Client: My target is an export ABC transporter ATP-binding protein from the Terrabacteria group, possibly just one domain of it.

Target sequence: MTTPALSVRGIEKSYKDLHVLRGVDFEAERGSIFALLGSNGAGKTTMVRILSTLLRADAGTATVQGIDVAANPVGVRERISLTGQFAAVDEILTGRENLVLVAKLRHLPDAGAVADRLLARFRLTEAGGRKVGTYSGGMRRRLDIAMSLVGDPEVIYLDEPTTGLDPESRIEVWEVVKELAGGGTTVLLTTQYLDEAEQLADRIAILHEGRIIANDTLAGLKRLLPAAKVEYVEKQPTLEEIFLTLIGPSGPSTPSTPSTPSTGSGTQAGSGTQVQRGDAA

Starting design, a 90-residue minibinder: MTKTEEYKETFDKAPPSELKIILAFIGHNIQIETNDAEDKKELKEVLKKNIKILEQALEKAYDEQHEKFLEELKEELKEVEEELEEEAKQ

Backbone model:
């Protein structure tokens, strides 16, 4: 058994009468993606601030790479990074210039080489010479993550990494996050979105009103909550789709339709289509 | 010299286009120093020094988020000063 990258035991935090964390327990394995899933106000950001040494817990213990956050916060900070701590300069600096500046502020040698490597890693090399003000929301989010990696941390905290992004941009950020963990970086992400946790996480802890109410792999969570199984709504063809299939010029088509198969009888599809299951390969 | 003081020196020499990102470094490190203070006397001194630094930075590069942070630091300093006065009366 190796030491976990994160170990959180009995963490409590209150602000006067507001009990934000009420005895939180979880562990994250080295090199994995661990998701802390919950609604806004469940305590996710507070937990991340404690793990990043920006906030002291009232009770409990937390370790990062075996280092206690309360006893040795300096040692923890040398090994972690949190996204969003360096707001990108929106309209004036290029993506490359943002990375060079962060590298210089952290006193890294060869800031230009650091910046070029991170631009390539985050698929921003071609955009790196453009001002960040011209970036899409997804590009800005990838740059923000890249800036947080300038110090090559062992653990990165991604606080709501795709909130506010359109679906295509969310996928682009998800690809970057998977590559981080594939390279050995431990990732703690917070999210309110089940699909994000499903797509990224090796383990998911559900935080509700300051407590962990579930903590398992996705498969384990599905077994725990059978009444909440995903309901597949069978897509029934509309009467219009049936009519068009029966009288269409080519017979069955493939969009959408379903795909239904087409050997010997047809041609196309789209959307939806689907006909996608008969083909292995 | 603290990291906040180092960042402020960099800020003072930087071209206008770099000021917002350096200000983010200043604000972030002020949060770290505030949290790392081990007792109320140290916290008072950390707050007094860093409030002055942040005020000077905001004169050159106004930023609404950091102005709000400055007000929070000032309220925290007031609370710490009141607590230290009460302890001295006991």
């Amino acid at each position: 058994m190796t030491t976990p990258a994160l170990s959180v035991r009995g963490i409590e935090k209150s602000y006067k009468d507001l009990h934000v964390l009420r005895g939180v327990d979880f562990e994250a394995e080295r090199g994995s993606i661990f998701a802390l899933l919950g609604s806004n106000g469940a305590g996710k950001t507070t937990m991340v601030r404690i793990l990043s040494t920006l906030l002291r817990a009232d009770a409990g213990t937390a370790t990062v790479q075996g280092i206690d956050v309360a006893a040795n916060p300096v040692g923890v900070r040398e090994r972690i990074s949190l996204t969003g701590q360096f707001a990108a300069v929106d309209e004036i600096l290029t993506g490359r210039e943002n990375l060079v500046l962060v590298a210089k502020l952290r006193h890294l040698p060869d800031a230009g080489a650091v910046a070029d490597r991170l631009l390539a890693r985050f698929r921003l090399t071609e955009a790196g010479g453009r001002k960040v003000g011209t970036y899409s929301g997804g590009m800005r989010r990838r740059l923000d993550i890249a800036m947080s990696l300038v110090g090559d941390p062992e653990v990165i905290y991604l606080d709501e990494p795709t909130t506010g992004l359109d679906p295509e941009s969310r996928i682009e950020v998800w690809e970057v996050v998977k590559e981080l963990a594939g390279g050995g970086t431990t990732v703690l992400l917070t999210t309110q979105y089940l699909d994000e946790a499903e797509q990224l996480a090796d383990r998911i802890a559900i935080l509700h009103e300051g407590r962990i109410i579930a903590n398992d792999t996705l498969a384990g969570l599905k077994r725990l909550l059978p009444a909440a199984k995903v309901e597949y709504v069978e897509k029934q063809p509309t009467l219009e789709e049936i009519f068009l299939t029966l009288i269409g010029p080519s017979g069955p088509s493939t969009p959408s339709t379903p795909s239904t198969p087409s050997t010997g009888s047809g041609t196309q599809a789209g959307s939806g289509t689907q006909v996608q299951r008969g083909d292995a390969a | 010299m603290t990291k906040t003081e180092e960042y402020k020196e960099t800020f003072d020499k930087a071209p206008p286009s770099e000021l917002k990102i350096i200000l983010a470094f200043i604000g972030h490190n002020i949060q770290i120093e505030t949290n790392d203070a081990e007792d109320k006397k140290e916290l008072k001194e950390v707050l007094k020094k860093n409030i002055k630094i942040l005020e000077q930075a905001l004169e050159k590069a106004y930023d609404e988020q950091h102005e709000k942070f400055l007000e929070e630091l000032k309220e925290e300093l007031k609370e710490v000063e009141e607590e230290l006065e009460e302890e001295a009366k006991q």

How does the binder sit?

Consultant: It lays its second helix across the target. At one end, binder S17 touches target I92, and E18, I21, I22 and F25 cover a largely hydrophobic patch made of target V89, L101, V102, L105 and M147. Binder A24 and F25 also meet F86 on a target loop. Further along, binder H28 hydrogen-bonds to target Q85, N35 bonds to the backbone of target T53 and R56, and I32 and D36 engage target R77, the latter through a salt bridge.

All structures and binding effects here are computed, and only experiments could confirm them. Each round is compared with the template, meaning the best design so far.

Client: What happens to affinity when S17G, H28K and D63E go into the binder?

Consultant: Predicted affinity falls sharply, and no reliable bound arrangement emerges. In the template, S17 touches target I92, H28 rests against target L54 and bonds to Q85, and D63 sits in a loop with no lasting target contact. A flexible, charged lysine may be a poor substitute for the histidine ring, but the three replacements can't be separated here.

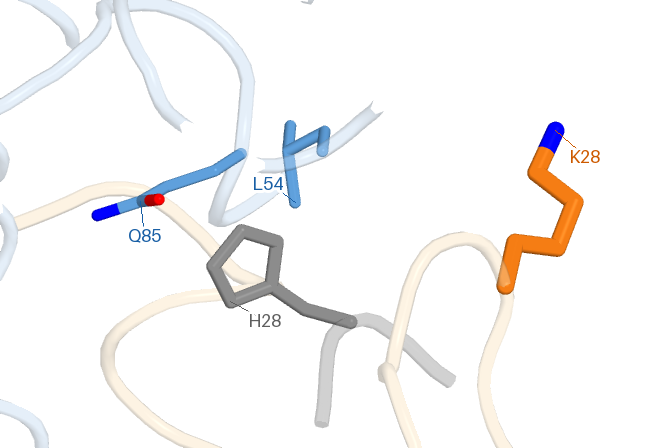
H28K near target L54 and Q85, overlaid on the earlier pose, with the old side chain gray, the new one orange and target residues blue. Throughout, dashed lines are the polar contacts of just the one model drawn; only those that persist from model to model count as bonds in the text.

Client: Does the A37Q variant still hold onto the target as well as before?

Consultant: No, it is predicted to hold on far less well, with no convincing placement on the target. A37 lies in the loop after helix 2 and only grazes target R56. So faint a contact doesn't explain so large a loss.

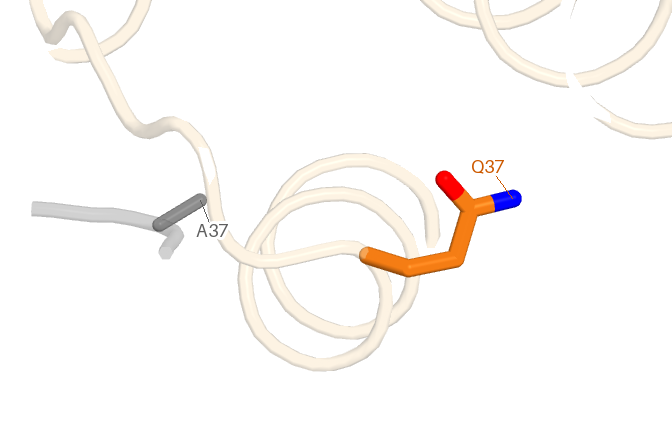
A37Q overlaid on the earlier pose, with no target residue near enough to draw.

Client: What's the verdict on E6Q, E18D and F25L?

Consultant: Unfavourable, with much weaker predicted binding and an uncertain pose. E6, in helix 1, only brushes target H107, but E18 lies against target L101 and F25 against F86, V102 and L105. Aspartate is shorter than glutamate and leucine lacks phenylalanine's broad ring, so together they may leave that hydrophobic patch poorly covered.

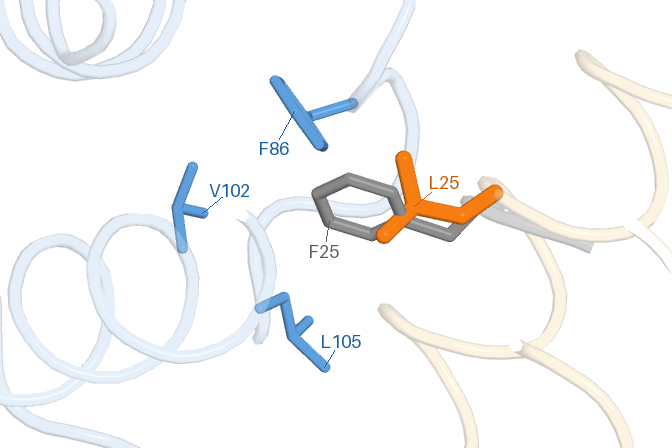
F25L with target F86, V102 and L105.

Client: Is K68E a help, a hindrance, or neither?

Consultant: A help, by the prediction, and it becomes the template. Position 68 is in helix 4, and neither residue there keeps contact with the target. The differences appear elsewhere: binder Y7 gains a hydrogen bond to the backbone of target L105, F25 reaches target R106, and I21 trades target V89 for N98. The charge reversal may act indirectly on how the helices settle.

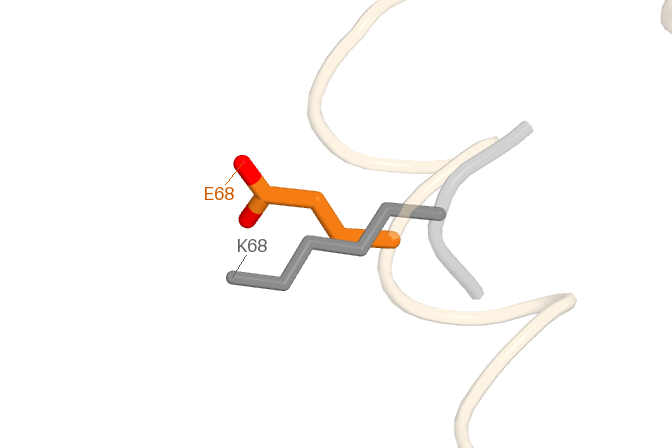
K68E, with no target residue close enough to show.

Client: Is the effect of K49R on affinity positive, negative, or null?

Consultant: Null, as modelled. This helix 3 position makes no lasting target contact with either side chain, and the positive charge is preserved. The template keeps K49.

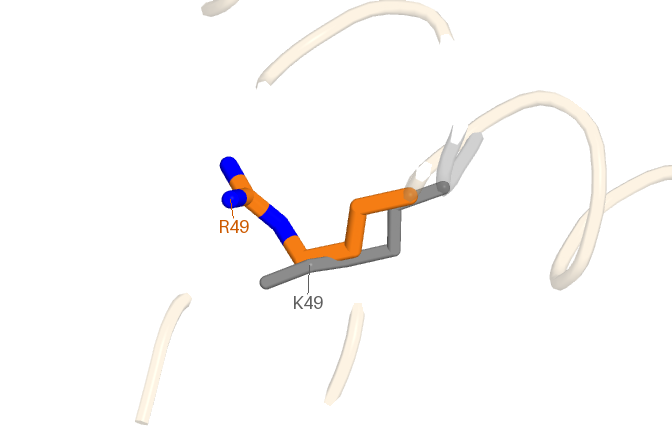
K49R, with no target residue within drawing range.

Client: Do Y7W, F25W and I32Q make the binder bind better?

Consultant: No, it is expected to bind far worse. W7 still leans on target L105 but loses the backbone hydrogen bond. W25 keeps only target R106, giving up F86, V102 and L105, which suggests the larger ring doesn't fit where phenylalanine does. Q32 stays against target R77 and adds a hydrogen bond through its own backbone. Meanwhile, binder H28 and Q31 lose their bonds to target Q85 and R49, respectively.

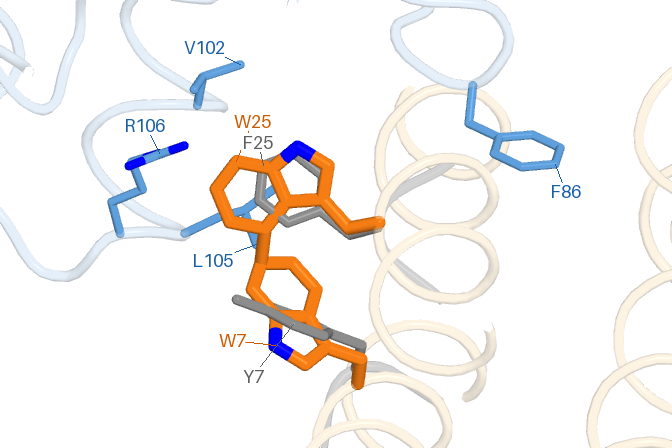
F25W and Y7W with target F86, V102, L105 and R106.

Client: What happens to affinity with S17D, I21M and D36N?

Consultant: Computed affinity drops steeply, and the binder finds no dependable position. Besides altering the residue next to target I92, this changes two well-connected parts of helix 2. I21 nestles among target D90, N98, L101 and M147, where a longer, more flexible methionine may fit less snugly. D36 pairs with target R77, and neutral asparagine can't form that salt bridge. Any of these could contribute.

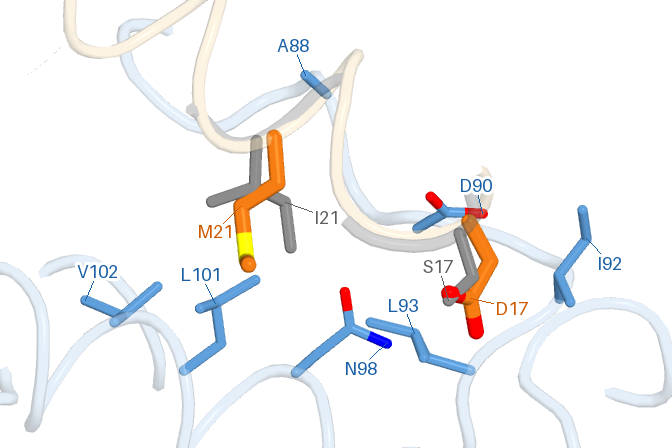
I21M and S17D overlaid on the earlier pose, with target residues including D90, I92, N98 and L101.

Client: With S17G alone, does the binder hold on as well as before?

Consultant: Yes, about as well in the prediction, so the template stays as it is. Serine rests on target I92, whereas glycine only skims D90 and L93. The serine contact seems dispensable. That points toward the other replacements, or the combination, as the trouble in round 1, although that template lacked K68E.

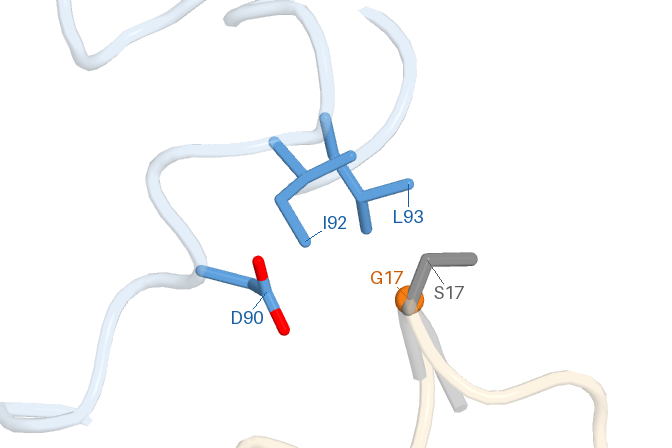
S17G with target D90, I92 and L93.

Client: What's the verdict on E6D, Y7F and S17D?

Consultant: Unfavourable: modelled binding weakens. D6 just reaches target H107, and D17 touches both I92 and L93. F7 still lies on target L105, but without tyrosine's hydroxyl it loses the hydrogen bond to that backbone. Binder Q31 also loses its bond to target R49. The missing hydroxyl is a plausible cause, but so is a new negative charge beside hydrophobic residues and near target D90.

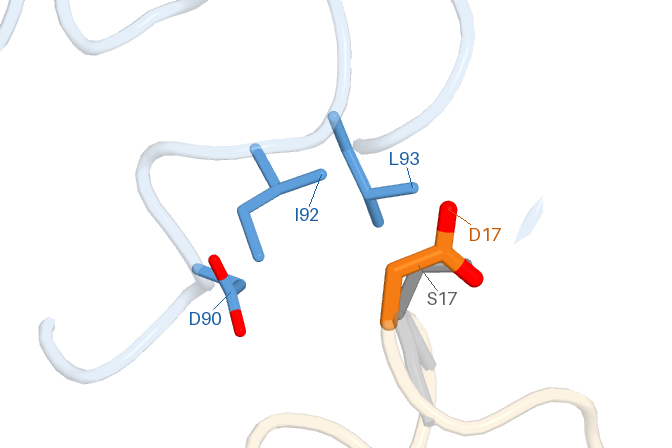
S17D with target D90, I92 and L93.

Client: Would you call S17G, H28M and T34V a help, a hindrance, or neither?

Consultant: A predicted help, and all three join K68E in the template. M28 gives up histidine's contacts with target L54 and Q85 and settles against L82, a natural partner for a flexible, nonpolar side chain. G17 lightly brushes target D90, I92 and L93. Position 34, also in helix 2, has no lasting target contact before or after. Next to it, binder N35 gains contact with target T53 and a hydrogen bond to the L55 backbone.

Since S17G alone is neutral, H28M or T34V probably matters, but neither is tested by itself.

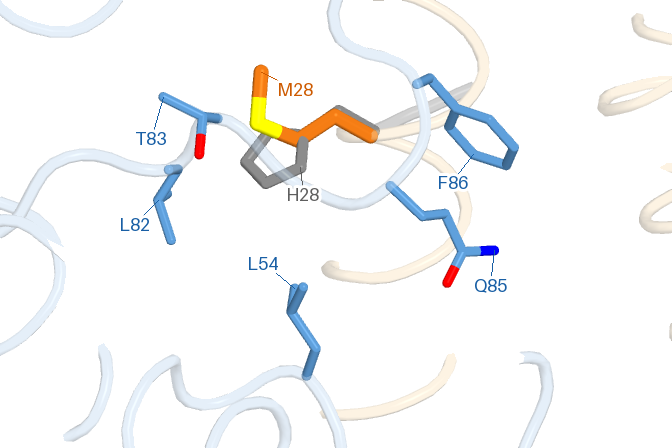
H28M with target L54, L82, T83, Q85 and F86.

Client: Is the effect of F25I positive, negative, or null?

Consultant: Strongly negative, according to the model. In this template F25 spans target V102, L105 and R106. Isoleucine keeps L105 and picks up F86, but loses the other two. The effect spreads: binder M28 moves from target L82 to Q85, I21 leaves D90, and Q65 leaves F86. As this is a single replacement, it is good evidence that hydrophobicity alone isn't enough here. The flat ring's shape and reach probably matter.

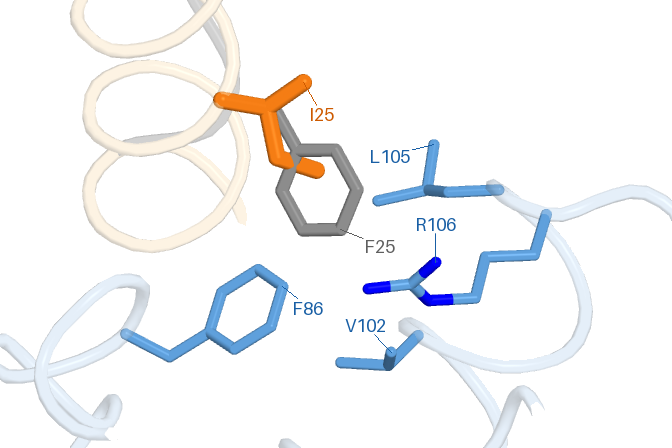
F25I with target F86, V102, L105 and R106.

Client: Does E79D make the binder bind better?

Consultant: No, predicted binding stays about the same, and it isn't carried forward. E79, in helix 4, hardly reaches target K16, while D79 forms a salt bridge with it. A charge pair at the edge of an interface may add little, because water already stabilises both partners.

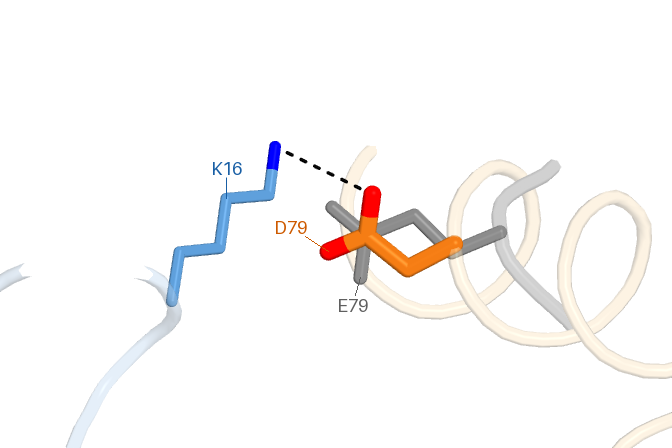
E79D with target K16.

Client: What happens to affinity when A24S, F25Y and F69E are introduced?

Consultant: Affinity is predicted to fall. Position 24 shifts from target A88 to F86 and A87, with serine bonding to the A87 backbone. Y25, like isoleucine, touches target F86 and L105 but loses V102 and R106. In helix 4, F69 lies against target F86, and glutamate abandons that aromatic pairing. Binder Y7 also loses its hydrogen bond, and M28 leaves target L82. New polar contacts, including one from binder E6 to target H107, apparently don't make up for these losses.

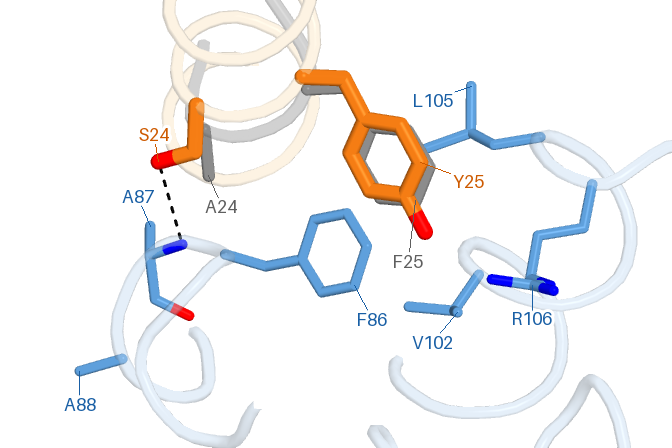
F25Y and A24S with target F86, A87, A88, V102, L105 and R106.

Client: With K20Y, A37Y and F69H, does it hold on as well as before?

Consultant: No, the modelled hold is weaker. In helix 2, K20 skims target V89 and D90, and tyrosine only skims D90. Y37 loses alanine's faint touch on target R56, so neither new ring finds much to cover. H69 loses target F86, as glutamate does, which hints that this spot prefers a nonpolar ring. Binder M28 also slips off target L82, and N35 loses its bond to the L55 backbone.

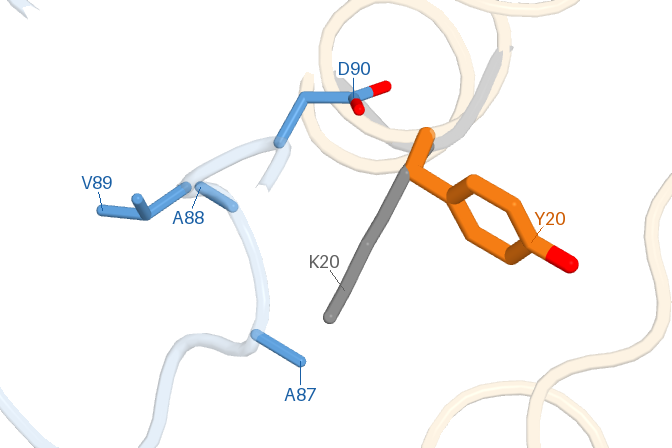
K20Y with target A87, A88, V89 and D90.

Client: What's the verdict on Y7R, E18Y and I21Y?

Consultant: Very unfavourable in the prediction, with no trustworthy bound pose. Arginine removes the ring that Y7 lays on target L105. The tyrosines add bulk where E18 meets target L101 and where I21 fits among D90, N98, L101 and M147. Crowding is a reasonable guess, but no single replacement can be blamed.

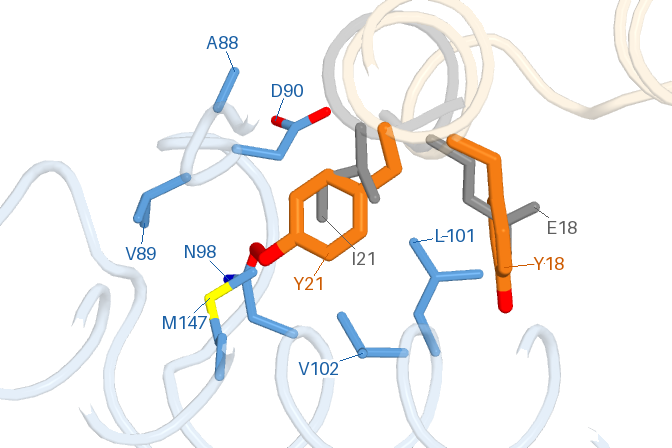
I21Y and E18Y overlaid on the earlier pose, with target residues including D90, N98, L101 and M147.

Client: Which design comes out best overall?

Consultant: The round 10 template, carrying S17G, H28M, T34V and K68E. Its predicted binding is far better than the starting design's, and its interface is modelled with confidence.

Final sequence: MTKTEEYKETFDKAPPGELKIILAFIGMNIQIEVNDAEDKKELKEVLKKNIKILEQALEKAYDEQHEEFLEELKEELKEVEEELEEEAKQ

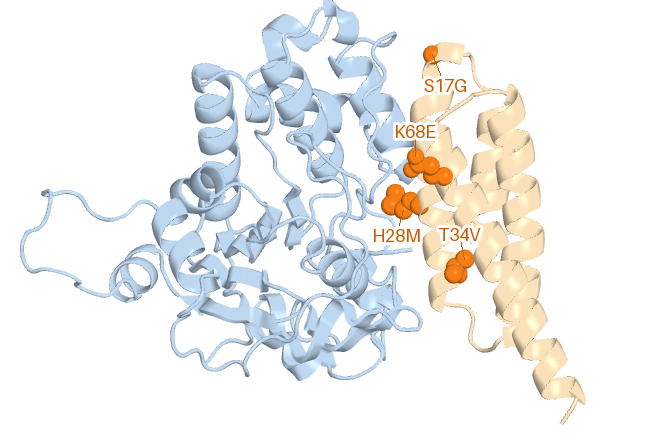
The final complex, with the target pale blue, the binder pale orange and the side chains that differ from the start shown as orange spheres.

Client: So what does this target want from a binder?

Consultant: The predictions favor a helix that fits closely over the target's L101, V102, L105 and M147 patch, using binder E18, I21, I22 and F25. Phenylalanine at 25 has the clearest support: isoleucine alone is much worse, and the variants containing leucine, tryptophan or tyrosine there all lose ground. Binder Y7 adds both a ring against target L105 and a hydroxyl for its backbone.

Further along, the favored design places nonpolar M28 against target L82, N35 on the backbone around target T53 to R56, and I32 and acidic D36 against target R77. From helix 4, binder Q65, H66 and F69 cover target F86. Glutamate is preferred over lysine at binder position 68, despite making no steady contact, and position 17 does well with serine or glycine.

Avoid reshaping F25 or putting glutamine at 37. On weaker evidence from combined replacements, be wary of longer or bulkier residues at 21, lysine at 28, aspartate at 17, polar residues at 69, and losing Y7's hydroxyl or D36's charge. An extra hydrogen bond or peripheral salt bridge is no guarantee of better predicted binding, especially if it comes at the cost of the hydrophobic fit.